The binder covered a patch of the CdiI immunity protein domain-containing protein from Burkholderia where helices and their connecting loops present an isoleucine and a tryptophan side by side, amid acidic and polar residues. It was a 92-residue minibinder, and it met this surface with helix 1, helix 3 and the loop just before helix 3.

Target sequence: MKINAQEYPQLFNLLGSYLGQDSDIWGNNFDEIVTLYKNENTEEDVLALLHELNLLQERLGPALDDEFLKSYGHDFNPTLWGFTTASFFDALRKKLQ

Starting binder: SEKPEALNALLGAVRFLRENPKSLEAAYSVVDVLKIFEEKGIQVPEHALEKLKEFIEENLLKDKIPQTVAKRLLRMIEKAKIKIEEEKKKRQ

Predicted starting complex, target first:
């Protein structure tokens, strides 16, 4: 099952604009970069992102890691940051909720 | 909001410059984005200014970035950093 970026626009924005290539200009680590994202986006956008994480995880279930890596892994691979996809989503929830 | 769009433009310009350090077009794309931040009163994140400065200085030392535009960029970065420090001092 292919993840359509247009169905998950806030996730697409986070990965493309904050956590993707050259993300080091935003911070030295995941926490600093996600803090910038939180401060520079509206509360509505952040809540929408959190809903997208829930919807995607529910839709894909056990296929989450494989399908996430197929769709985003070239630009953002959670395992290079020490995450599974599920633990990446959990880390986002902890930082943004 | 103007700030998320401006940050995305900055990322794109920095990426273009990092991939093409000898390109005047790439260097001027960063100049143009920094001017937009200044014109709109949007603060460039301090970490981004430091990373951009490091890149320009390294590539200037190696003759891999055109000297005139590199010096212009360094002056713009310093001006932005001074503005950040002035804002930090104004409230107490």
């Amino acid at each position: 099952m292919k993840i359509n970026a247009q169905e998950y626009p806030q996730l697409f924005n986070l990965l493309g604009s904050y956590l993707g290539q050259d993300s080091d200009i935003w911070g030295n680590n995941f926490d600093e970069i996600v803090t910038l994202y939180k401060n520079e986006n509206t509360e509505e956008d952040v809540l929408a992102l959190l809903h997208e994480l829930n919807l995607l995880q529910e839709r894909l279930g056990p296929a989450l890691d494989d399908e996430f890596l197929k769709s985003y892994g070239h630009d953002f691979n959670p395992t290079l940051w020490g995450f599974t996809t599920a633990s990446f989503f959990d880390a986002l929830r902890k930082k943004l909720q | 909001s103007e700030k998320p769009e401006a940050l995305n433009a900055l990322l794109g310009a920095v990426r273009f410059l990092r991939e093409n350090p000898k390109s005047l077009e790439a260097a001027y794309s960063v100049v143009d984005v920094l001017k937009i931040f200044e014109e709109k009163g949007i603060q460039v994140p301090e970490h981004a200014l430091e990373k951009l400065k490091e890149f320009i200085e390294e590539n200037l030392l190696k003759d891999k970035i055109p000297q005139t535009v590199a010096k212009r960029l360094l002056r713009m970065i310093e001006k932005a950093k001074i503005k950040i420090e002035e804002e930090k001092k104004k409230r107490q």

All structures and binding effects here were predicted from modelled interfaces, and none was measured. Each trial edited the parent sequence, meaning the best design up to that point.

## Trial 1: Arg18Met/Pro45Ile

Arg18Met/Pro45Ile was strongly disfavored by the calculation and was dropped. In the starting binder, Arg18 on helix 1 formed salt bridges with the target's Asp22 and Asp24, while the loop residue Pro45 rested on the target's Trp26. The variant could not be placed reliably. Methionine cannot replace the lost charge, a plausible cause, but the loop edit may have mattered too.

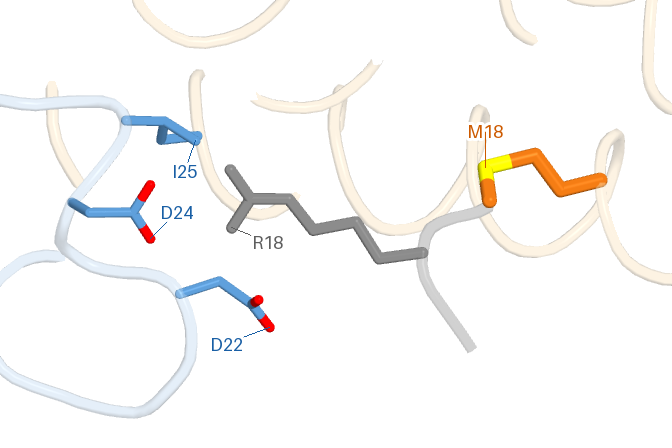
Arg18Met laid onto the earlier design's pose, with the old side chain gray, the new one orange, and target residues Asp22, Asp24 and Ile25 blue. Only one of the repeated predictions is pictured each time, with dashes for its possible hydrogen bonds; the discussion ignores those that don't recur across predictions.

## Trial 2: Pro4Lys/His47Gln

Pro4Lys/His47Gln raised the predicted affinity and became the parent sequence. On helix 1, Pro4 had only grazed the target's Glu40 and Asn41, whereas the longer lysine hydrogen-bonded to Asn41. On helix 3, Gln47 kept the histidine's hydrogen bond to the target's Asp24 backbone and its packing on Ile25, Trp26 and Gly27, and added a hydrogen bond to Asn28. Binder Arg15 also reached the target's Gly16 backbone, although binder Ala48 lost packing on Trp26. Either new polar side chain could explain the gain.

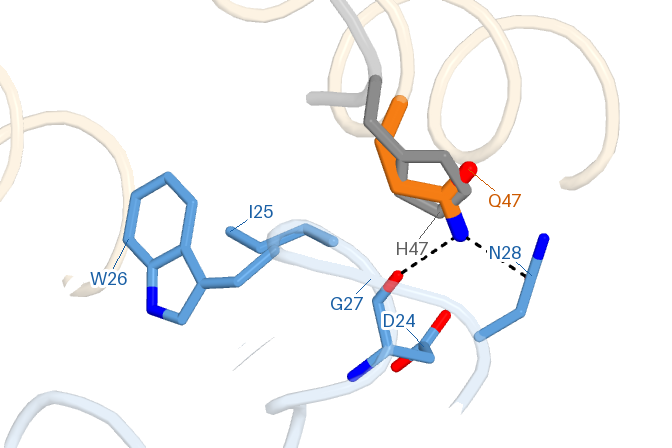
His47Gln with target residues Asp24, Ile25, Trp26, Gly27 and Asn28.

## Trial 3: Glu19Arg

Glu19Arg was favored by the calculation and carried forward. The glutamate on helix 1 had hydrogen-bonded to the target's Gln21. Arginine preserved that bond and added a salt bridge to the neighboring Asp22, while binder Arg15 stopped packing on Gln21. The likely benefit was the charge reversal, which put a positive side chain in place of a negative one beside an acidic loop.

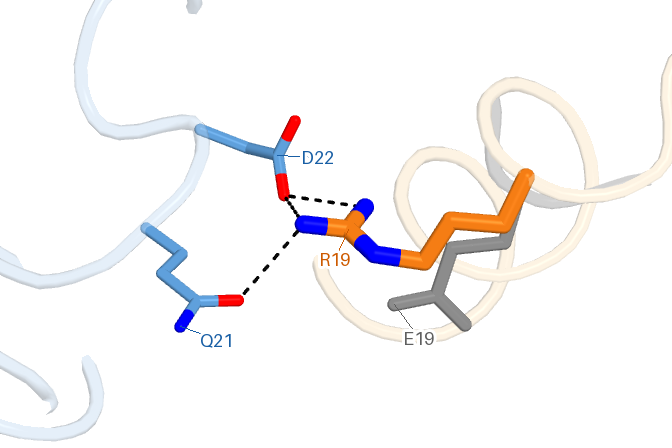
Glu19Arg with target residues Gln21 and Asp22.

## Trial 4: Leu7Phe/Lys81Met

With Leu7Phe/Lys81Met the design was more likely to bind, by the model, and both edits entered the parent sequence. Leu7 on helix 1 had lain against the target's Trp26 and Glu40, and the larger aromatic ring reached Tyr18 as well. Position 81, on helix 4, made no lasting contact with the target before or after.

Elsewhere, binder Pro45 gained packing on target Leu36, and binder Arg15 settled back against Gln21 but lost its bond to Gly16. Binder Lys4 let go of target Asn41. Fuller packing around Phe7 is the natural interpretation, though the two edits were never separated.

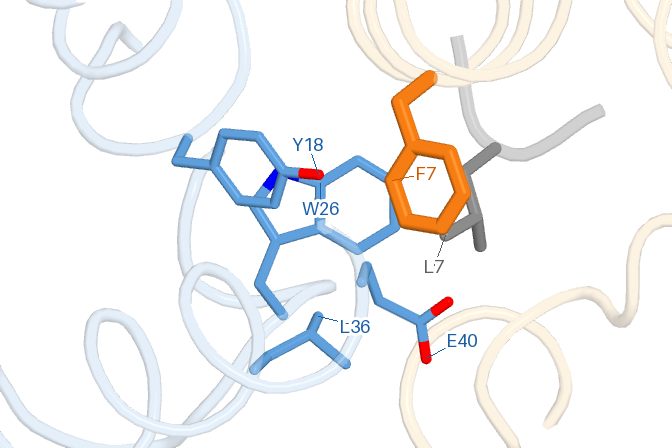
Leu7Phe with target residues Tyr18, Trp26, Leu36 and Glu40.

## Trial 5: Lys4Glu/Arg18Glu

Lys4Glu/Arg18Glu was predicted to be very harmful and was discarded. In the parent sequence, Lys4 hydrogen-bonded to the target's Gln10 and paired with its Asp45, while Arg18 paired with its Asp22 and Asp24. No trustworthy complex emerged. Both edits would aim a carboxylate at target carboxylates, probably turning attraction into repulsion at well-separated points along helix 1.

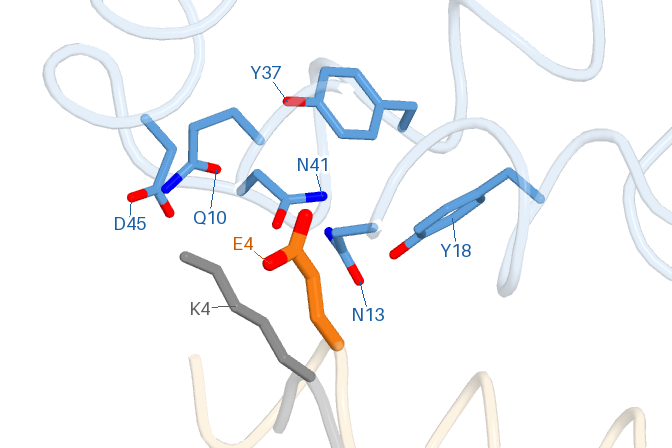
Lys4Glu laid onto the earlier design's pose, near target residues Gln10, Asn13, Asn41 and Asp45.

## Trial 6: Leu11Lys

For Leu11Lys, predicted affinity was far lower, so leucine stayed. From the middle of helix 1, it had packed against the target's Ser17, Asp22 and Ile25. Lysine retained these contacts, touched Trp26 and hydrogen-bonded to the target backbone at Gly16, Ser17 and Gln21. The contacts alone do not explain the loss. Perhaps burying a charged amine cost more than the new bonds repaid.

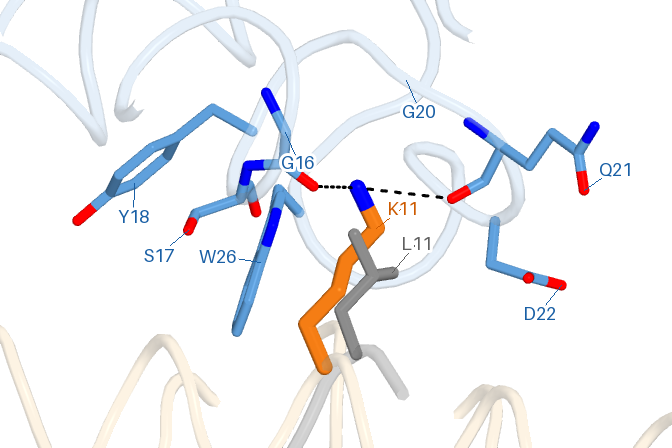
Leu11Lys with target residues Gly16, Ser17, Gln21, Asp22 and Trp26.

## Trial 7: Leu10Arg/Arg19Gln

Leu10Arg/Arg19Gln made binding much less likely, by the model, and was not kept. Binder Leu10 had leaned on the target's Trp26, and binder Arg19 had engaged its Gln21 and Asp22. The variant's placement was uncertain. One edit brought charge into a hydrophobic contact and the other removed it from a salt bridge, so either could have been responsible.

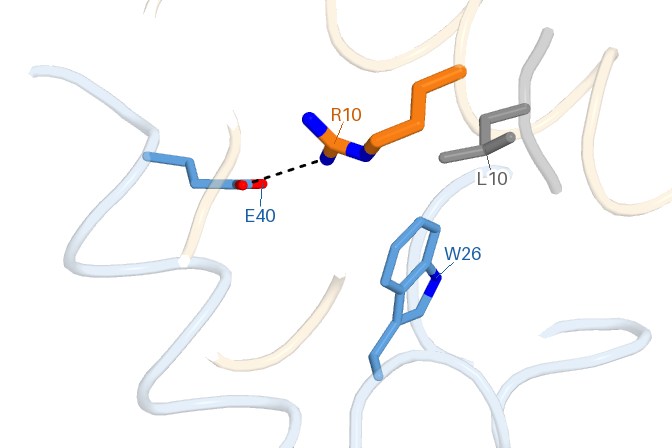
Leu10Arg with target residues Trp26 and Glu40.

## Trial 8: Ala48Met/Lys51Tyr

Ala48Met/Lys51Tyr, both on helix 3, was heavily disfavored by the calculation and set aside. Ala48 had nestled against the target's Ile25 and Trp26, close enough for a main-chain hydrogen bond with Ile25. Lys51 had lain along that isoleucine and paired with target Asp24. Without a convincing model of the variant, one can only infer that added bulk pushed the backbones apart or that the missing charge mattered.

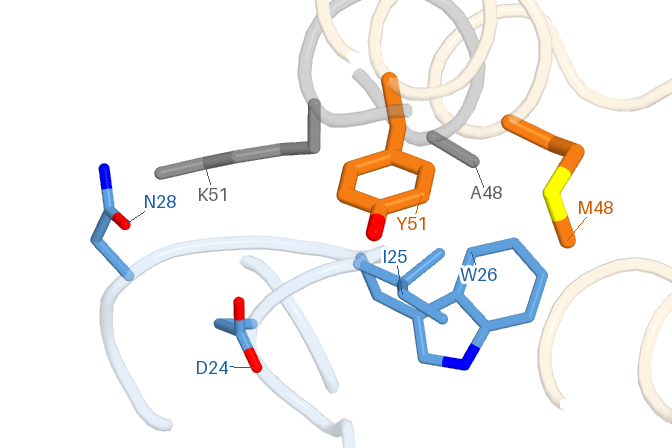
Ala48Met/Lys51Tyr with target residues Asp24, Ile25, Trp26 and Asn28.

## Trial 9: Lys4Ile/Lys51Thr

Lys4Ile/Lys51Thr sharply lowered the predicted affinity, and both lysines were retained. They had formed salt bridges from different helices, Lys4 to the target's Asp45 and Lys51 to its Asp24. Neither shorter, neutral replacement can do that, which may be why no dependable binding arrangement was found.

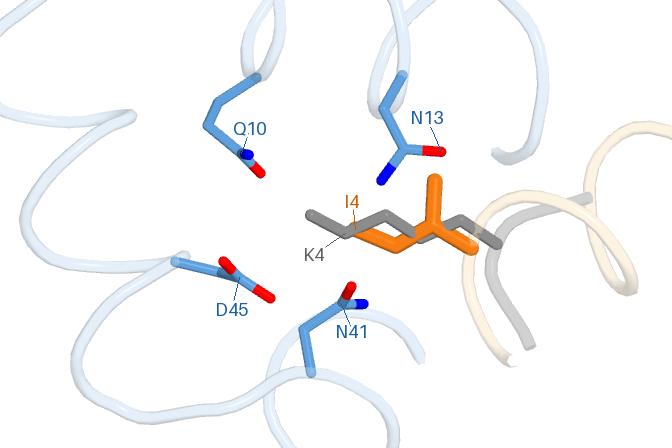
Lys4Ile with target residues Gln10, Asn13, Asn41 and Asp45.

## Trial 10: Phe7Tyr

Phe7Tyr was predicted to be harmful, leaving the parent sequence unchanged. Tyrosine still met the target's Trp26 and Glu40 but touched Leu36 in place of Tyr18. Binder Lys4 lost its salt bridge to target Asp45, and binder Pro45 its packing on Leu36, despite some gains elsewhere. Accommodating the hydroxyl may have shifted the ring and disturbed its neighbors.

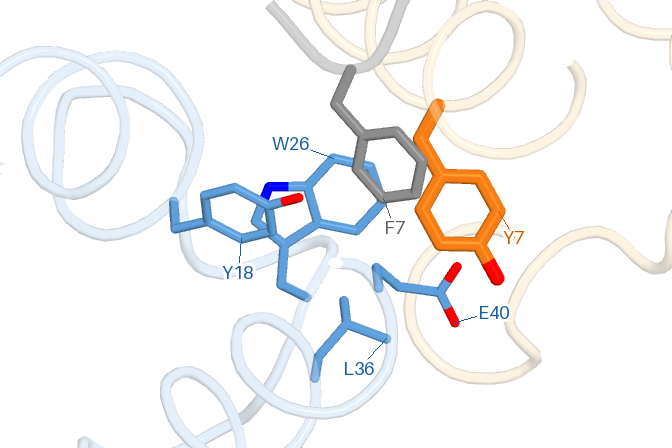
Phe7Tyr with target residues Tyr18, Trp26, Leu36 and Glu40.

## Trial 11: Arg15Lys

Arg15Lys was disfavored by the calculation and was not adopted. On helix 1, lysine kept the salt bridge to the target's Asp22 and the hydrogen bond to its Gln21 backbone, but no longer packed against Gln21. Binder Phe7 also lost contact with target Tyr18, as did binder Leu11 with Asp22 and Ile25. Charge alone seemed insufficient, and arginine's broad, flat guanidinium may have helped seat the helix.

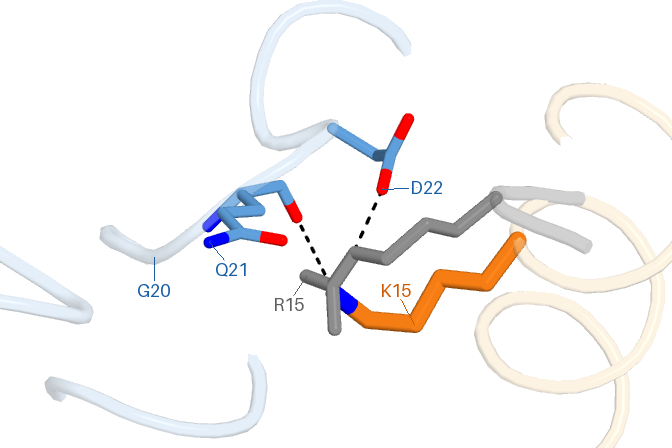
Arg15Lys with target residues Gly20, Gln21 and Asp22.

## Trial 12: Lys4Ile

Lys4Ile on its own gave a lower predicted affinity and was dropped. Isoleucine rested against the target's Asn13, apparently a poor exchange for lysine's hydrogen bond to Gln10 and salt bridge to Asp45. The penalty was smaller than for Lys4Ile/Lys51Thr, suggesting that the loss of Lys51 had contributed there.

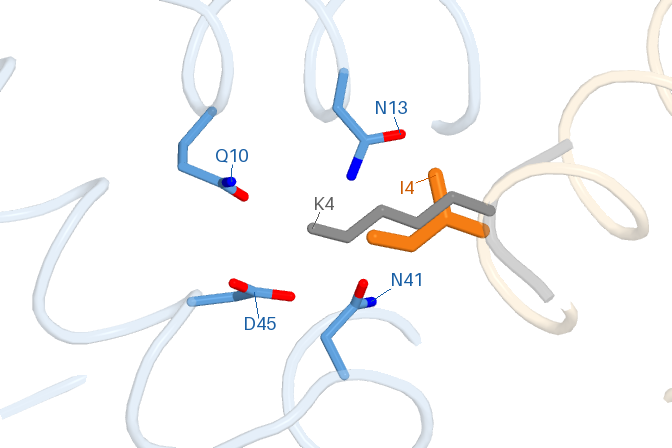
Lys4Ile beside target residues Gln10, Asn13, Asn41 and Asp45.

## Trial 13: Gln47Phe

Gln47Phe was predicted to be harmless but brought no clear gain, so glutamine remained. It had touched the target's Gly27 and hydrogen-bonded to Asn28 and the Asp24 backbone. Phenylalanine gave up those bonds and spread across target residues Ile25 through Asn28. The broader packing presumably made up for the lost polar contacts.

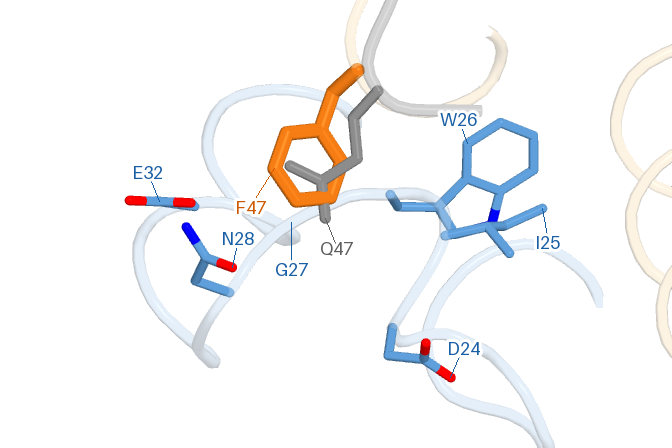
Gln47Phe with target residues Asp24 through Asn28 and Glu32.

## Trial 14: Lys3Thr/Arg15Lys

The Lys3Thr/Arg15Lys variant was far less likely to bind, by the model, and was discarded. Early in helix 1, Lys3 had held the target's Glu40 through packing, a salt bridge and a hydrogen bond to its backbone, whereas threonine hardly reached it. Lys15 again lacked the packing on target Gln21, and binder Asn8 lost its hydrogen bond to target Ser17. Since Arg15Lys alone cost less, releasing Glu40 probably deepened the loss.

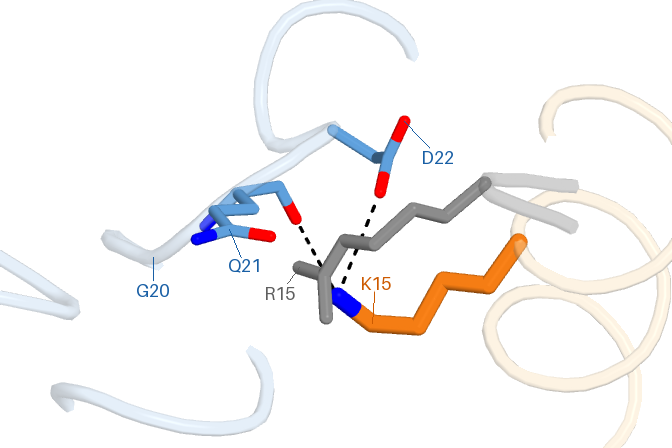
Arg15Lys beside target residues Gly20, Gln21 and Asp22.

## Trial 15: Phe7Ile/Arg19His

Phe7Ile/Arg19His had a much lower predicted affinity and went no further. The model gave no firm placement from which to read new contacts. Isoleucine may have been too short to span the target's Tyr18, Trp26 and Glu40 as Phe7 had, and a mostly neutral histidine would be a poor substitute in Arg19's salt bridge to target Asp22.

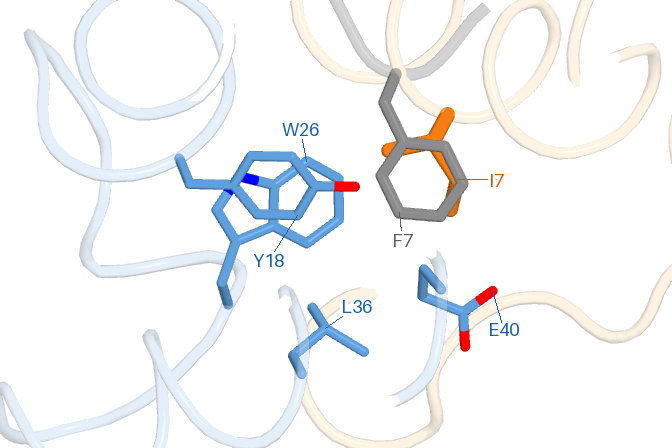
Phe7Ile with target residues Tyr18, Trp26, Leu36 and Glu40.

## Trial 16: Leu11Tyr/Ala48Phe

Leu11Tyr/Ala48Phe was predicted to be severely harmful and was rejected. Leu11 and Ala48 had approached the target's Ile25 from helices 1 and 3, with Ala48 bonded to its backbone. The variant did not dock convincingly, perhaps because one or both positions lacked room for an aromatic ring.

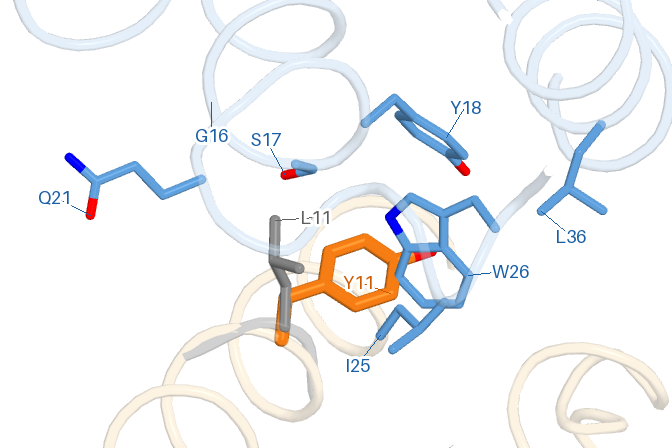
Leu11Tyr laid onto the earlier design's pose, near target residues Ser17, Tyr18, Ile25 and Trp26.

## Trial 17: Leu10Trp/Val14Ile

Leu10Trp/Val14Ile was strongly disfavored by the calculation, and the parent sequence stood. On successive turns of helix 1, Leu10 had contacted the target's Trp26 and Val14 its Ile25. Both replacements were hydrophobic but larger, and no reliable complex resulted. Crowding is plausible, though it cannot be pinned on either edit.

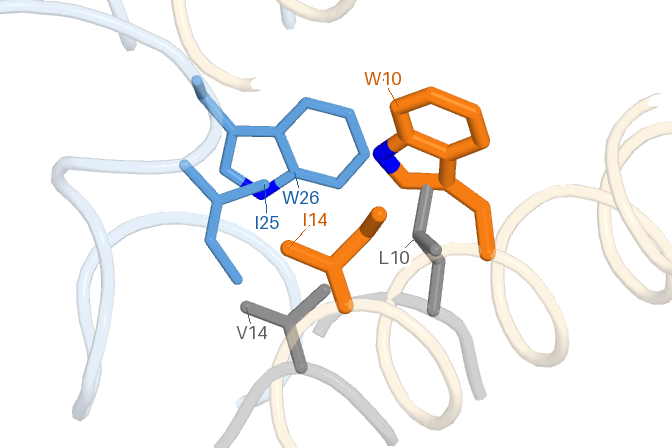
Leu10Trp/Val14Ile with target residues Ile25 and Trp26.

## Trial 18: Arg15Lys/Arg18Glu

With Arg15Lys/Arg18Glu, predicted affinity fell steeply, and both arginines stayed. Each had paired with the target's Asp22, and Arg18 with Asp24 too. The variant's position on the target was unresolved. The loss exceeded that of Arg15Lys alone, consistent with Glu18 forfeiting the salt bridges and repelling the aspartates.

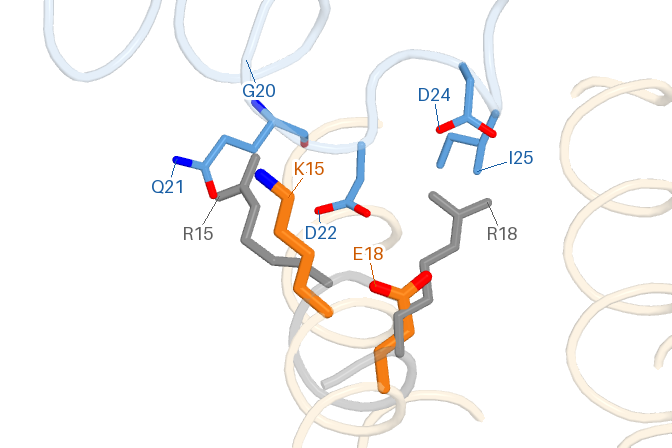
Arg15Lys/Arg18Glu laid onto the earlier design's pose, near target residues Gln21, Asp22, Asp24 and Ile25.

## The final design

The best design came from trial 4 and carried Pro4Lys/Leu7Phe/Glu19Arg/His47Gln/Lys81Met. Its predicted affinity was far higher than the starting binder's, and its interface was modelled with confidence.

Final binder: SEKKEAFNALLGAVRFLRRNPKSLEAAYSVVDVLKIFEEKGIQVPEQALEKLKEFIEENLLKDKIPQTVAKRLLRMIEKAMIKIEEEKKKRQ

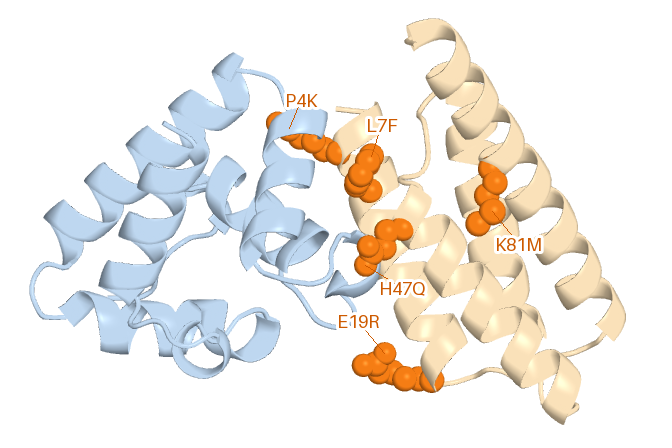
The final complex, with the target pale blue, the binder pale orange and side chains that differ from the start as orange spheres.

Against this target, the predictions favored a closely fitted hydrophobic center around its Ile25 and Trp26. The binder supplied phenylalanine at 7, modest aliphatic side chains at 10, 11 and 14, proline at 45, and a small alanine at 48 where the backbones met. Position 47 accepted either glutamine's hydrogen bonds or phenylalanine's packing.

Around that center they favored long, positive side chains: lysines at 3, 4 and 51 for the target's Glu40, Asp45 and Asp24, and arginines at 15, 18 and 19 around its Asp22, with lysine an inadequate substitute at 15. They argued against removing or reversing these charges, putting charge into the center, adding a hydroxyl at 7, or enlarging the other central residues, although the evidence for positions 10, 14, 18, 45, 48, 51 and 3 came only from paired edits.